A protein surface that mixes oily side chains with charged ones sets a binder two tasks: shielding the oily groups from water, and leaving each charge either wet or paired. Here that surface is a stretch of helices and loops on a phage tail assembly chaperone protein from Aquificae, and the binder is a nanobody.

Target sequence: MEYQLIEPFEYEGQKVEKCTIKKTQVKVIDRIKAKTEAKSVFGTEEGDGFLLCLINRLCDFGVKIPSLELAEKLSAEDLDNIAMKVMGIDEDFLQYLAKNSDNSQK

Starting nanobody: DVQLQESGGGLVQAGGSLRLSCAASGSILSFFILGWWRQAPGKEREFVARIIFFSKTTLADSVKGRFTISIDSAENTLALQMNRLKPEDTAVYYCFAWNDASYWGQGTQVTVSS

This is the structural model for those sequences.
Amino acid sequence: MEYQLIEPFEYEGQKVEKCTIKKTQVKVIDRIKAKTEAKSVFGTEEGDGFLLCLINRLCDFGVKIPSLELAEKLSAEDLDNIAMKVMGIDEDFLQYLAKNSDNSQK
Amino acid sequence: DVQLQESGGGLVQAGGSLRLSCAASGSILSFFILGWWRQAPGKEREFVARIIFFSKTTLADSVKGRFTISIDSAENTLALQMNRLKPEDTAVYYCFAWNDASYWGQGTQVTVSS
Repeated sequence: MEYQLIEPFEYEGQKVEKCTIKKTQVKVIDRIKAKTEAKSVFGTEEGDGFLLCLINRLCDFGVKIPSLELAEKLSAEDLDNIAMKVMGIDEDFLQYLAKNSDNSQK
Repeated sequence: DVQLQESGGGLVQAGGSLRLSCAASGSILSFFILGWWRQAPGKEREFVARIIFFSKTTLADSVKGRFTISIDSAENTLALQMNRLKPEDTAVYYCFAWNDASYWGQGTQVTVSS
């Protein structure tokens, strides 16, 4: 699955205009490794640092980019859009969560 | 074990403002979906606002332009700023969080009088 960046950027003389999502399913090991890297690079396993490390593991930008540099160059909107695609969060999923939550947490 | 607790509800005159807060027992930034739902007496629970991935916000049409959803990472809370309140906004407001499991708060009453 290809995603066209809303805000392309340059890294080491190459223009990065898109990424290819390599996986359609996120596995537990992917989350563990992304959390570990995010803690090492950004000082926390949570938030945007986690999402950035996760997508950098699961997407191909056409060039290998260290997560710290990707965080400085990738727009927040593109991060969110890529993360939603990687995790399968869309309106159908959100409607599913609302329906299944009506009776489960009361 | 995650627990969510709403606060900031109360009685307010139409046209007034309230700010709701939702405190989490774990880090609020561990959740990928955060939001507010509300339920008026005799009605189904309805969507009010959500944040996905800490910044992608969506508001129900009935509250657009009047309500704002935000995360206060320093206070570890989810907030709902409610302006220009109407009697139709009267409901119990529930905090919601999701990170592979769903969590609901117990609710806080908001009452808007004419």

Every structure here, and every verdict on binding, is computed rather than measured. Residues are numbered sequentially along each chain, not by an antibody scheme, and CDR1 to CDR3 are the nanobody's binding loops. Each round makes one or more swaps in the template, the best design so far.

## Round 1: S55A

The binder's S55, in CDR2, only grazes the target's D80. Is S55A predicted to be better, worse or a tie? A tie, so the template stays. Alanine makes no lasting contact, which suggests that the serine hydroxyl adds little.

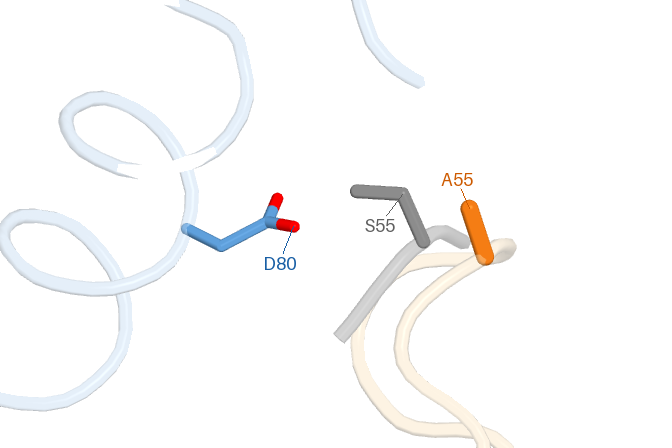
S55A beside target D80, with the old side chain in gray, the new one in orange and the target in blue. These views use one predicted model apiece and draw its polar contacts as dashes; only those that persist from model to model count as bonds in the text.

## Round 2: S30W/F53L

S30 in CDR1 has no regular partner, while F53 in CDR2 nestles among the target's nonpolar L51, A83, M84, M87 and I89. Does S30W/F53L hold the target more firmly in the model? No, about as firmly, and neither swap is kept. W30 rests on target K35, and L53 trades target I89 for D80. Leucine may be oily enough to stand in for the ring.

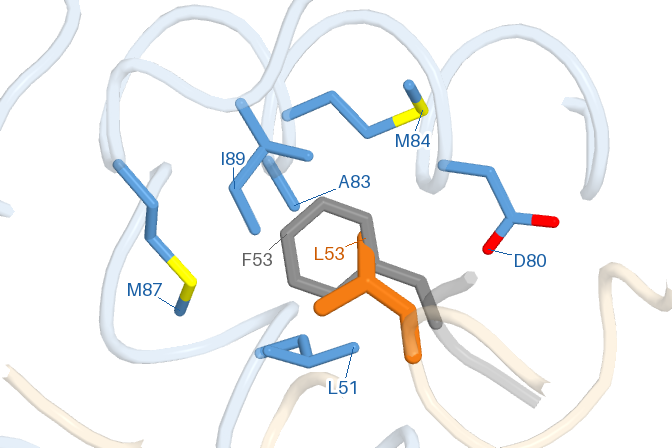
F53L among target L51, D80, A83, M84, M87 and I89.

## Round 3: F53N

F53N offers that same nonpolar patch a small amide. Is it expected to harm binding? Yes, and F53 stays. The variant cannot be placed reliably on the target, plausibly because asparagine covers less of the patch and is costly to pull out of water.

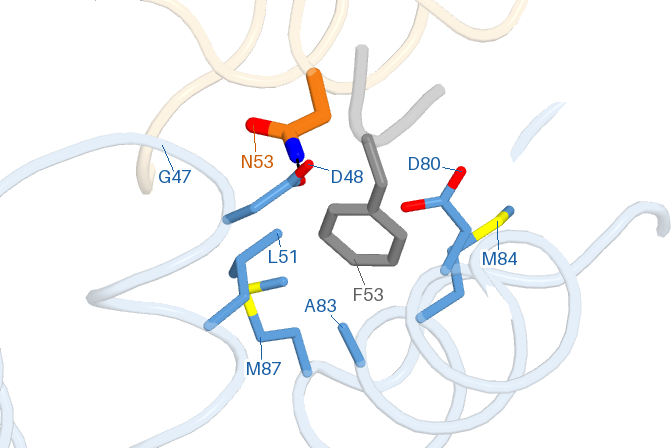
F53N with target L51, A83, M84, M87 and their neighbours.

## Round 4: Y103D

Y103 in CDR3 makes no lasting contact with the target. Does Y103D sacrifice predicted strength? No, strength is about preserved, and the template stands. Aspartate finds no partner either, which probably explains why so different a side chain is tolerated.

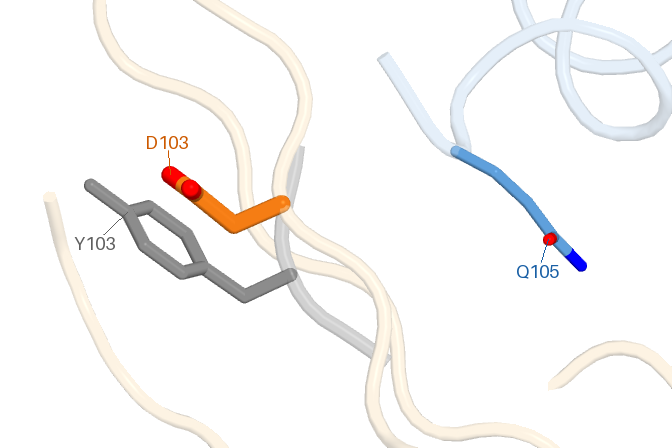
Y103D near target Q105.

## Round 5: K56Y/Y103H

K56 in CDR2 leans on target M84, and Y103 is unengaged. Would you call the prediction for K56Y/Y103H better, worse or a tie? A tie, so neither is adopted. Y56 still meets M84, H103 stays free, and the binder's F32 picks up target L51. A ring apparently serves M84 about as well as lysine's carbon chain.

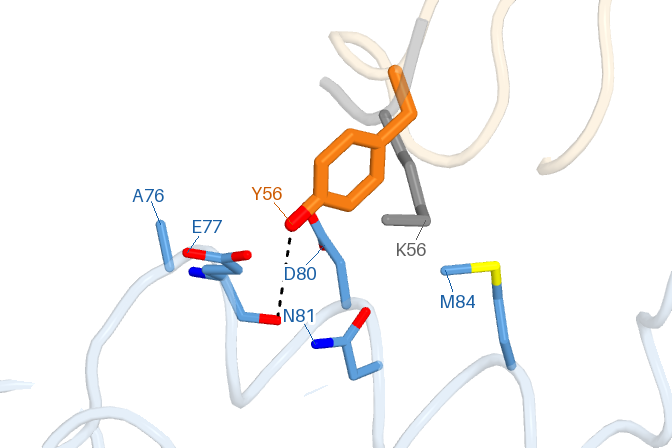
K56Y beside target D80, N81 and M84.

## Round 6: F54Y

F54 in CDR2 lies over the target's loop residue G47 and helical L51. Do you expect a firmer modelled grip from F54Y? The grip is much the same, and F54 remains. Tyrosine keeps G47 but loses L51, and its hydroxyl seems to earn nothing.

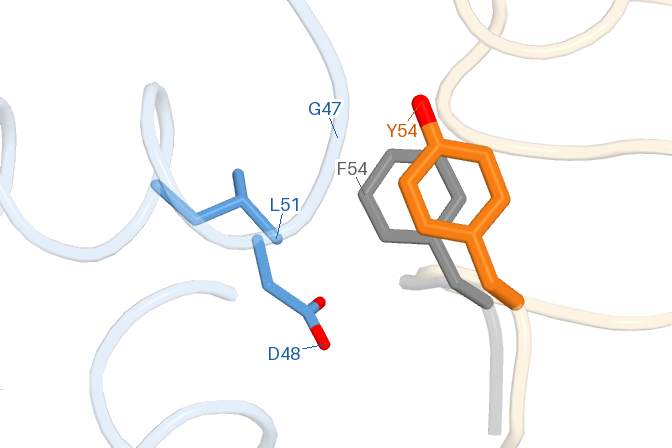
F54Y with target G47, D48 and L51.

## Round 7: S27A/S55T

S27 in CDR1 hydrogen-bonds to target E46, and S55 brushes target D80. Is S27A/S55T predicted to be harmful? No, it looks neutral, and the template is unchanged. A27 only skims E46, T55 hydrogen-bonds to D80, and the binder's F32 reaches target L51. The bond gained may offset the bond lost.

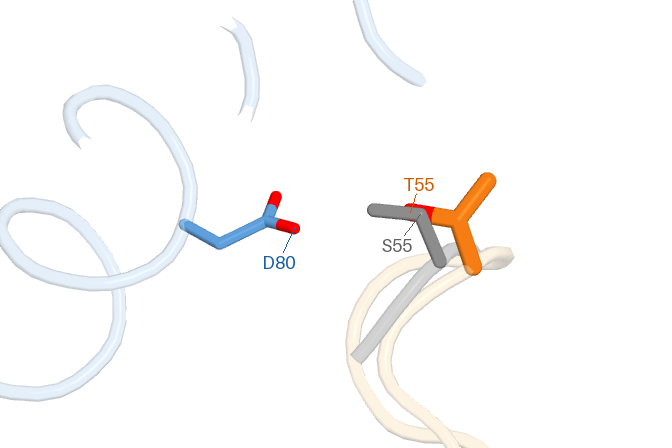
S55T beside target D80.

## Round 8: F32V/D100Q

F32 in CDR1 presses on target F50 and M87, while D100 in CDR3 forms a salt bridge with target R31. Does F32V/D100Q sacrifice computed strength? Yes, and the pair is dropped. No dependable binding arrangement emerges. The smaller side chain at 32, the missing charge at 100, or both could be responsible.

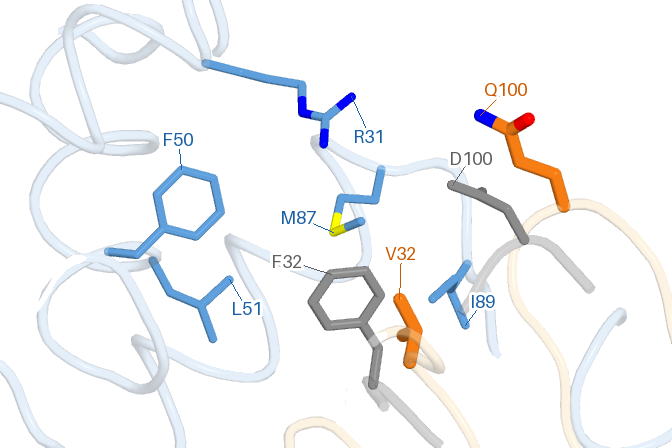
F32V/D100Q with target R31, F50, L51, M87 and I89.

## Round 9: F53Y/F54T

F53 occupies the nonpolar patch, and F54 covers target G47 and L51. Is F53Y/F54T modelled as better, worse or a tie? Far worse, so both phenylalanines stay. The nanobody's position becomes uncertain. A hydroxyl in oily surroundings and the loss of the adjacent ring are both plausible costs, and this round cannot separate them.

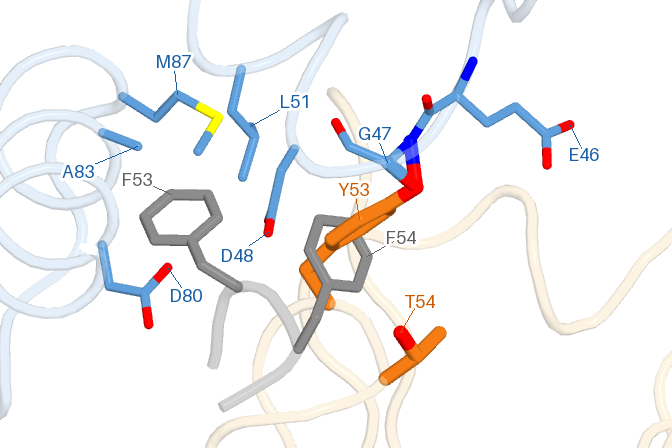
F53Y/F54T facing target G47, L51, A83 and M87.

## Round 10: R50K/Y103R

R50 in CDR2 lies against target L94, while Y103 has no steady partner. Does R50K/Y103R bind more firmly in the prediction? No, less firmly, and it is set aside. With no trustworthy model of the complex, contacts cannot explain why. Lysine may cover L94 less well, or a positive charge at 103 may be unwelcome.

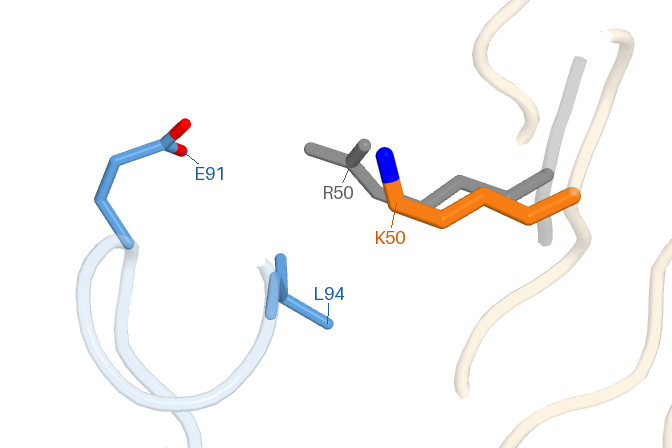
R50K near target E91 and L94.

## Round 11: F54Y/S102A

F54 rests on target G47 and L51, and S102 in CDR3 lightly touches target L97, S101 and Q105. Is F54Y/S102A expected to hurt binding? No, it appears neutral, and the template holds. This time Y54 keeps both partners, while A102 has none. The serine's glancing contacts seem dispensable.

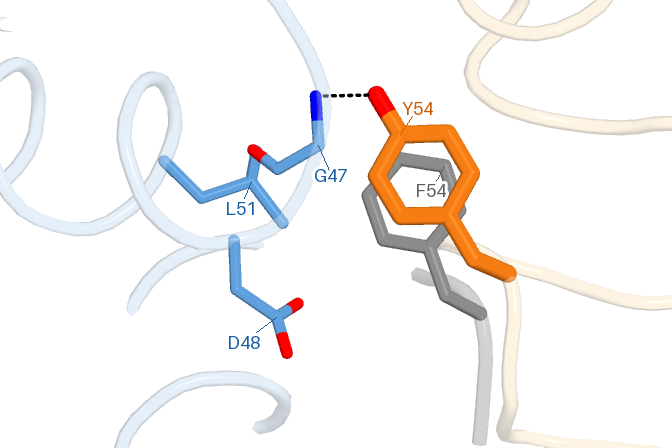
F54Y alongside target G47, D48 and L51.

## Round 12: F53R

F53R puts arginine where the ring meets target L51, A83, M84, M87 and I89. Does it sacrifice predicted strength? Yes, so F53 is retained. The model finds no convincing fit. Although target D80 is nearby, burying a charge among nonpolar side chains probably costs more than any pairing could repay.

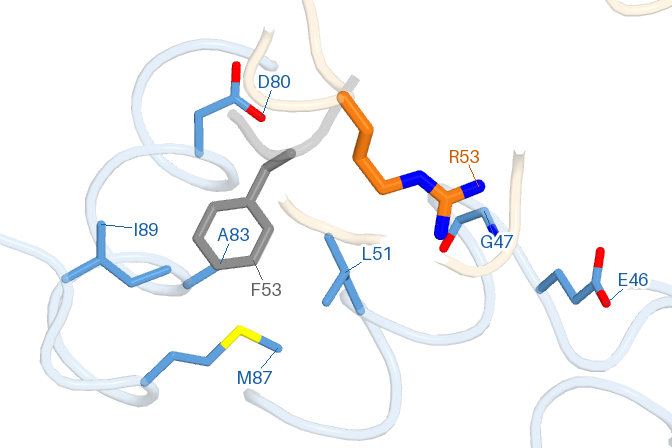
F53R among target L51, D80, A83, M87 and I89.

## Round 13: S55R/D100E

S55 scarcely reaches target D80, and the binder's D100 pairs with target R31. Is S55R/D100E computed to be better, worse or a tie? Better, and it becomes the template.

R55 forms salt bridges with the target's helical D48 and D80. E100 keeps the bridge to R31 and also lies against it, and the binder's F32 gains target L51. Arginine's length and charge suit the acidic pair, making it a tempting explanation, but neither swap is tested alone.

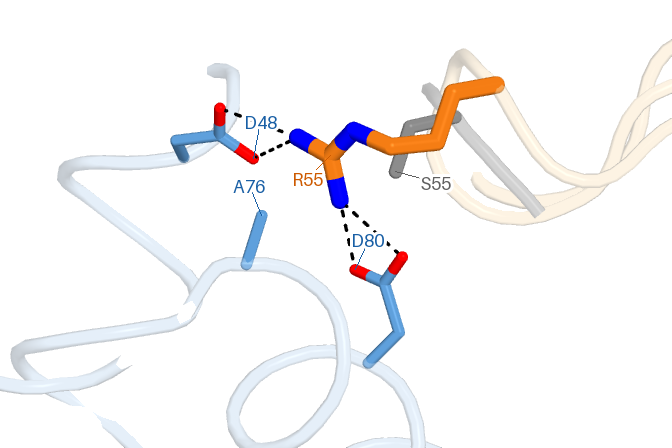
S55R with target D48, A76 and D80.

## Round 14: F54W

In the current template, F54 rests only on target G47. Would you expect F54W to hold the target more firmly? Yes, that is the prediction, and W54 joins the template. Tryptophan spans both G47 and target L51. Glycine has no side chain, so a broad, flat ring can probably settle close to its backbone while still reaching the leucine.

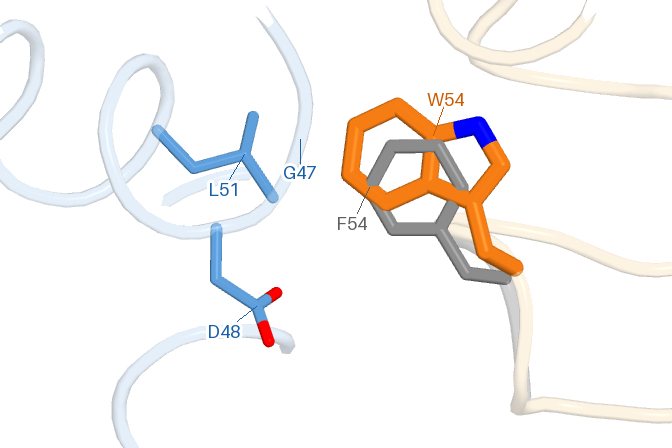
F54W with target G47, D48 and L51.

## Round 15: S30G/F53Y

S30 now grazes target E46, and F53 contacts target L51, D80, A83, M84, M87 and I89. Is S30G/F53Y predicted to be harmful? Yes, severely, and both swaps are discarded.

G30 still grazes E46. Y53 hydrogen-bonds to the backbone of A83 and M84 but loses M87 and I89, so new hydrogen bonds need not mean a better design. Both variants containing F53Y fare very badly, which points to the hydroxyl, though glycine could also loosen CDR1.

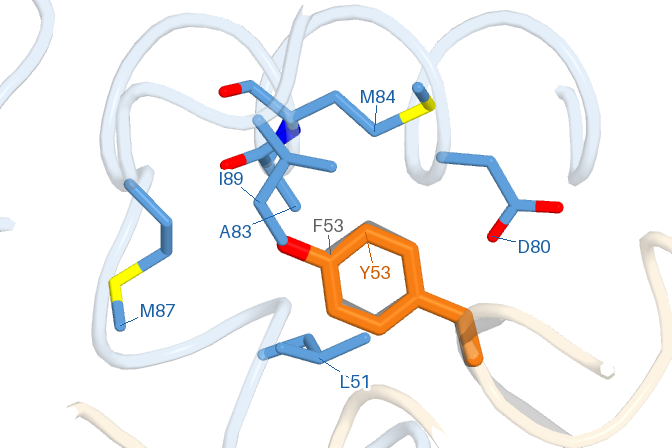
F53Y among target L51, D80, A83, M84, M87 and I89.

## Round 16: W98V

W98 in CDR3 sits against target I89 and F93. Does W98V sacrifice modelled strength? Yes, and W98 stays. Valine touches target L97 instead. The binder's I33 gains F93, but its F32, I52 and F96 lose target L51, M84 and L97, respectively. Such scattered losses suggest that the large ring helps seat the whole interface.

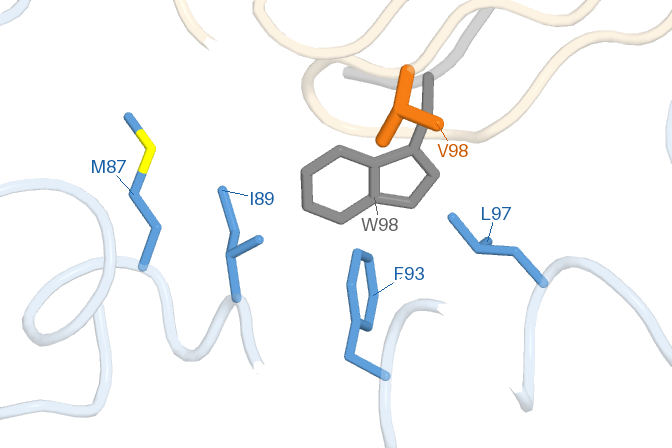
W98V with target M87, I89, F93 and L97.

## Round 17: K56L/F96R

K56 lies along target D80 and M84, and F96 in CDR3 rests on target L97. Is the prediction for K56L/F96R better, worse or a tie? Better, and both swaps enter the template.

L56 keeps the same partners. R96 still lies on L97 and adds hydrogen bonds to the target's backbone at L97 and N100. The binder's I33 also reaches L97, while in its framework F47 meets target A98 and W37 hydrogen-bonds to that residue's backbone. Arginine may suit the carbonyls left exposed where helix gives way to loop, though leucine's share of the gain is unknown.

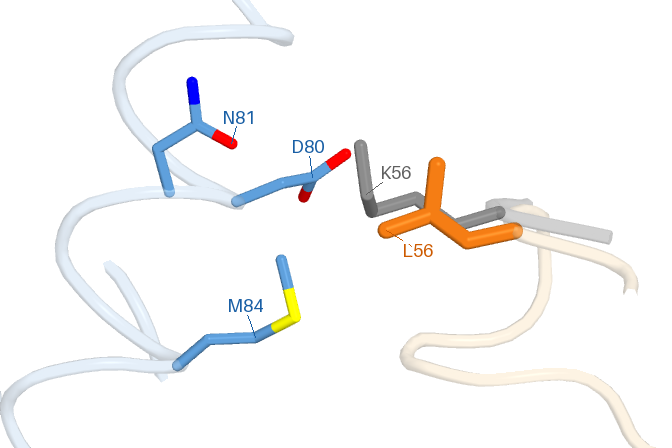
K56L beside target D80, N81 and M84.

## Round 18: Y103H

The binder's Y103 now brushes the target's N103. Does Y103H give a firmer computed hold? No, about the same, so tyrosine remains. Histidine makes no lasting contact, and that faint touch seems to be worth little.

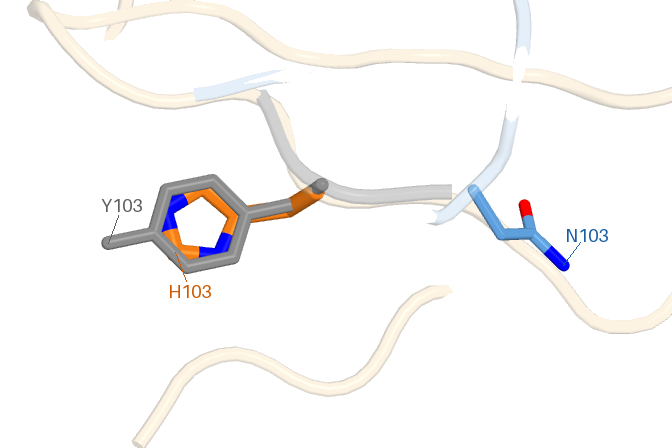
Y103H near target N103.

## Round 19: R96N/Y103T

R96 lies on target L97 and bonds to the backbone there and at N100, while Y103 skims target N103. Is R96N/Y103T expected to harm binding? Yes, and the template stands. Neither new residue keeps a steady contact. Since position 103 tolerates aspartate and histidine, the likelier cause is that asparagine is too short to replace arginine, although the swaps are not separated.

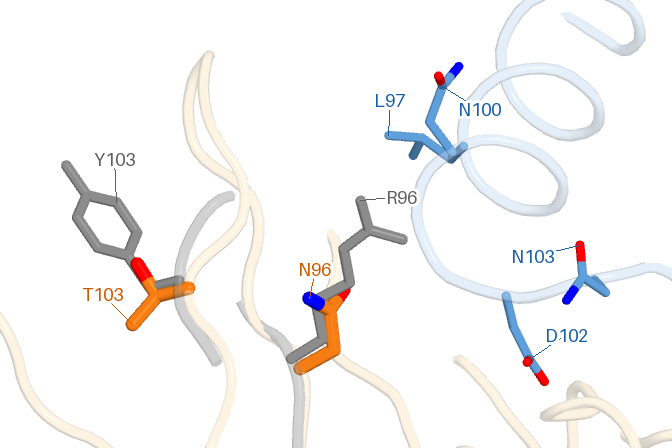
R96N/Y103T with target L97, N100, D102 and N103.

## What this target asks of a binder

The best design comes from round 17 and carries F54W/S55R/K56L/F96R/D100E. It is predicted to bind far better than the starting nanobody, and its interface is modelled with confidence.

Final nanobody: DVQLQESGGGLVQAGGSLRLSCAASGSILSFFILGWWRQAPGKEREFVARIIFWRLTTLADSVKGRFTISIDSAENTLALQMNRLKPEDTAVYYCRAWNEASYWGQGTQVTVSS

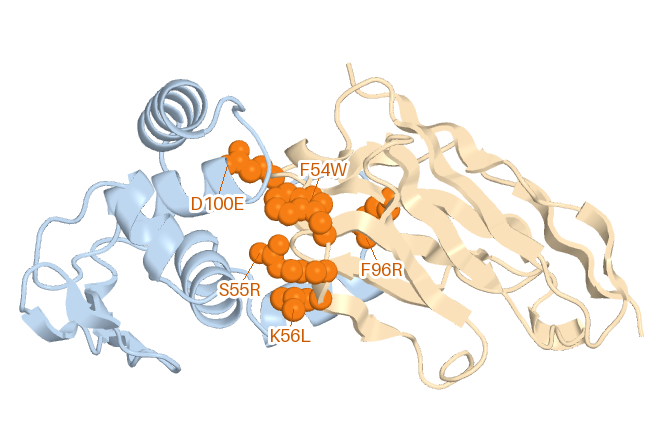
The whole final complex, with the target in pale blue, the binder in pale orange and the side chains that differ from the start as orange spheres.

The predictions favor a bulky, nonpolar centre. Binder position 53 faces the target's L51, A83, M84, M87 and I89 and suits phenylalanine, with leucine apparently tolerated. Tryptophan is favored at 54, over target G47 and L51, and at 98, against target I89 and F93. The binder's F32, I33, I52 and L56 extend this packing.

Around that centre, the predictions favor long side chains that reach polar partners: arginine at 55 for target D48 and D80, glutamate at 100 for target R31, and arginine at 96 for the target's backbone at L97 and N100. Each arrives with a second swap, so its individual value is inferred. Binder positions 27 and 102 accept alanine, and 103 accepts aspartate or histidine, with little predicted effect.

The same predictions argue against asparagine, arginine and probably tyrosine at 53, and against shrinking W98 to valine. More tentatively, because the evidence comes from paired swaps, they discourage small side chains at 32, 54 and 96, losing the negative charge at 100, and combining lysine at 50 with arginine at 103.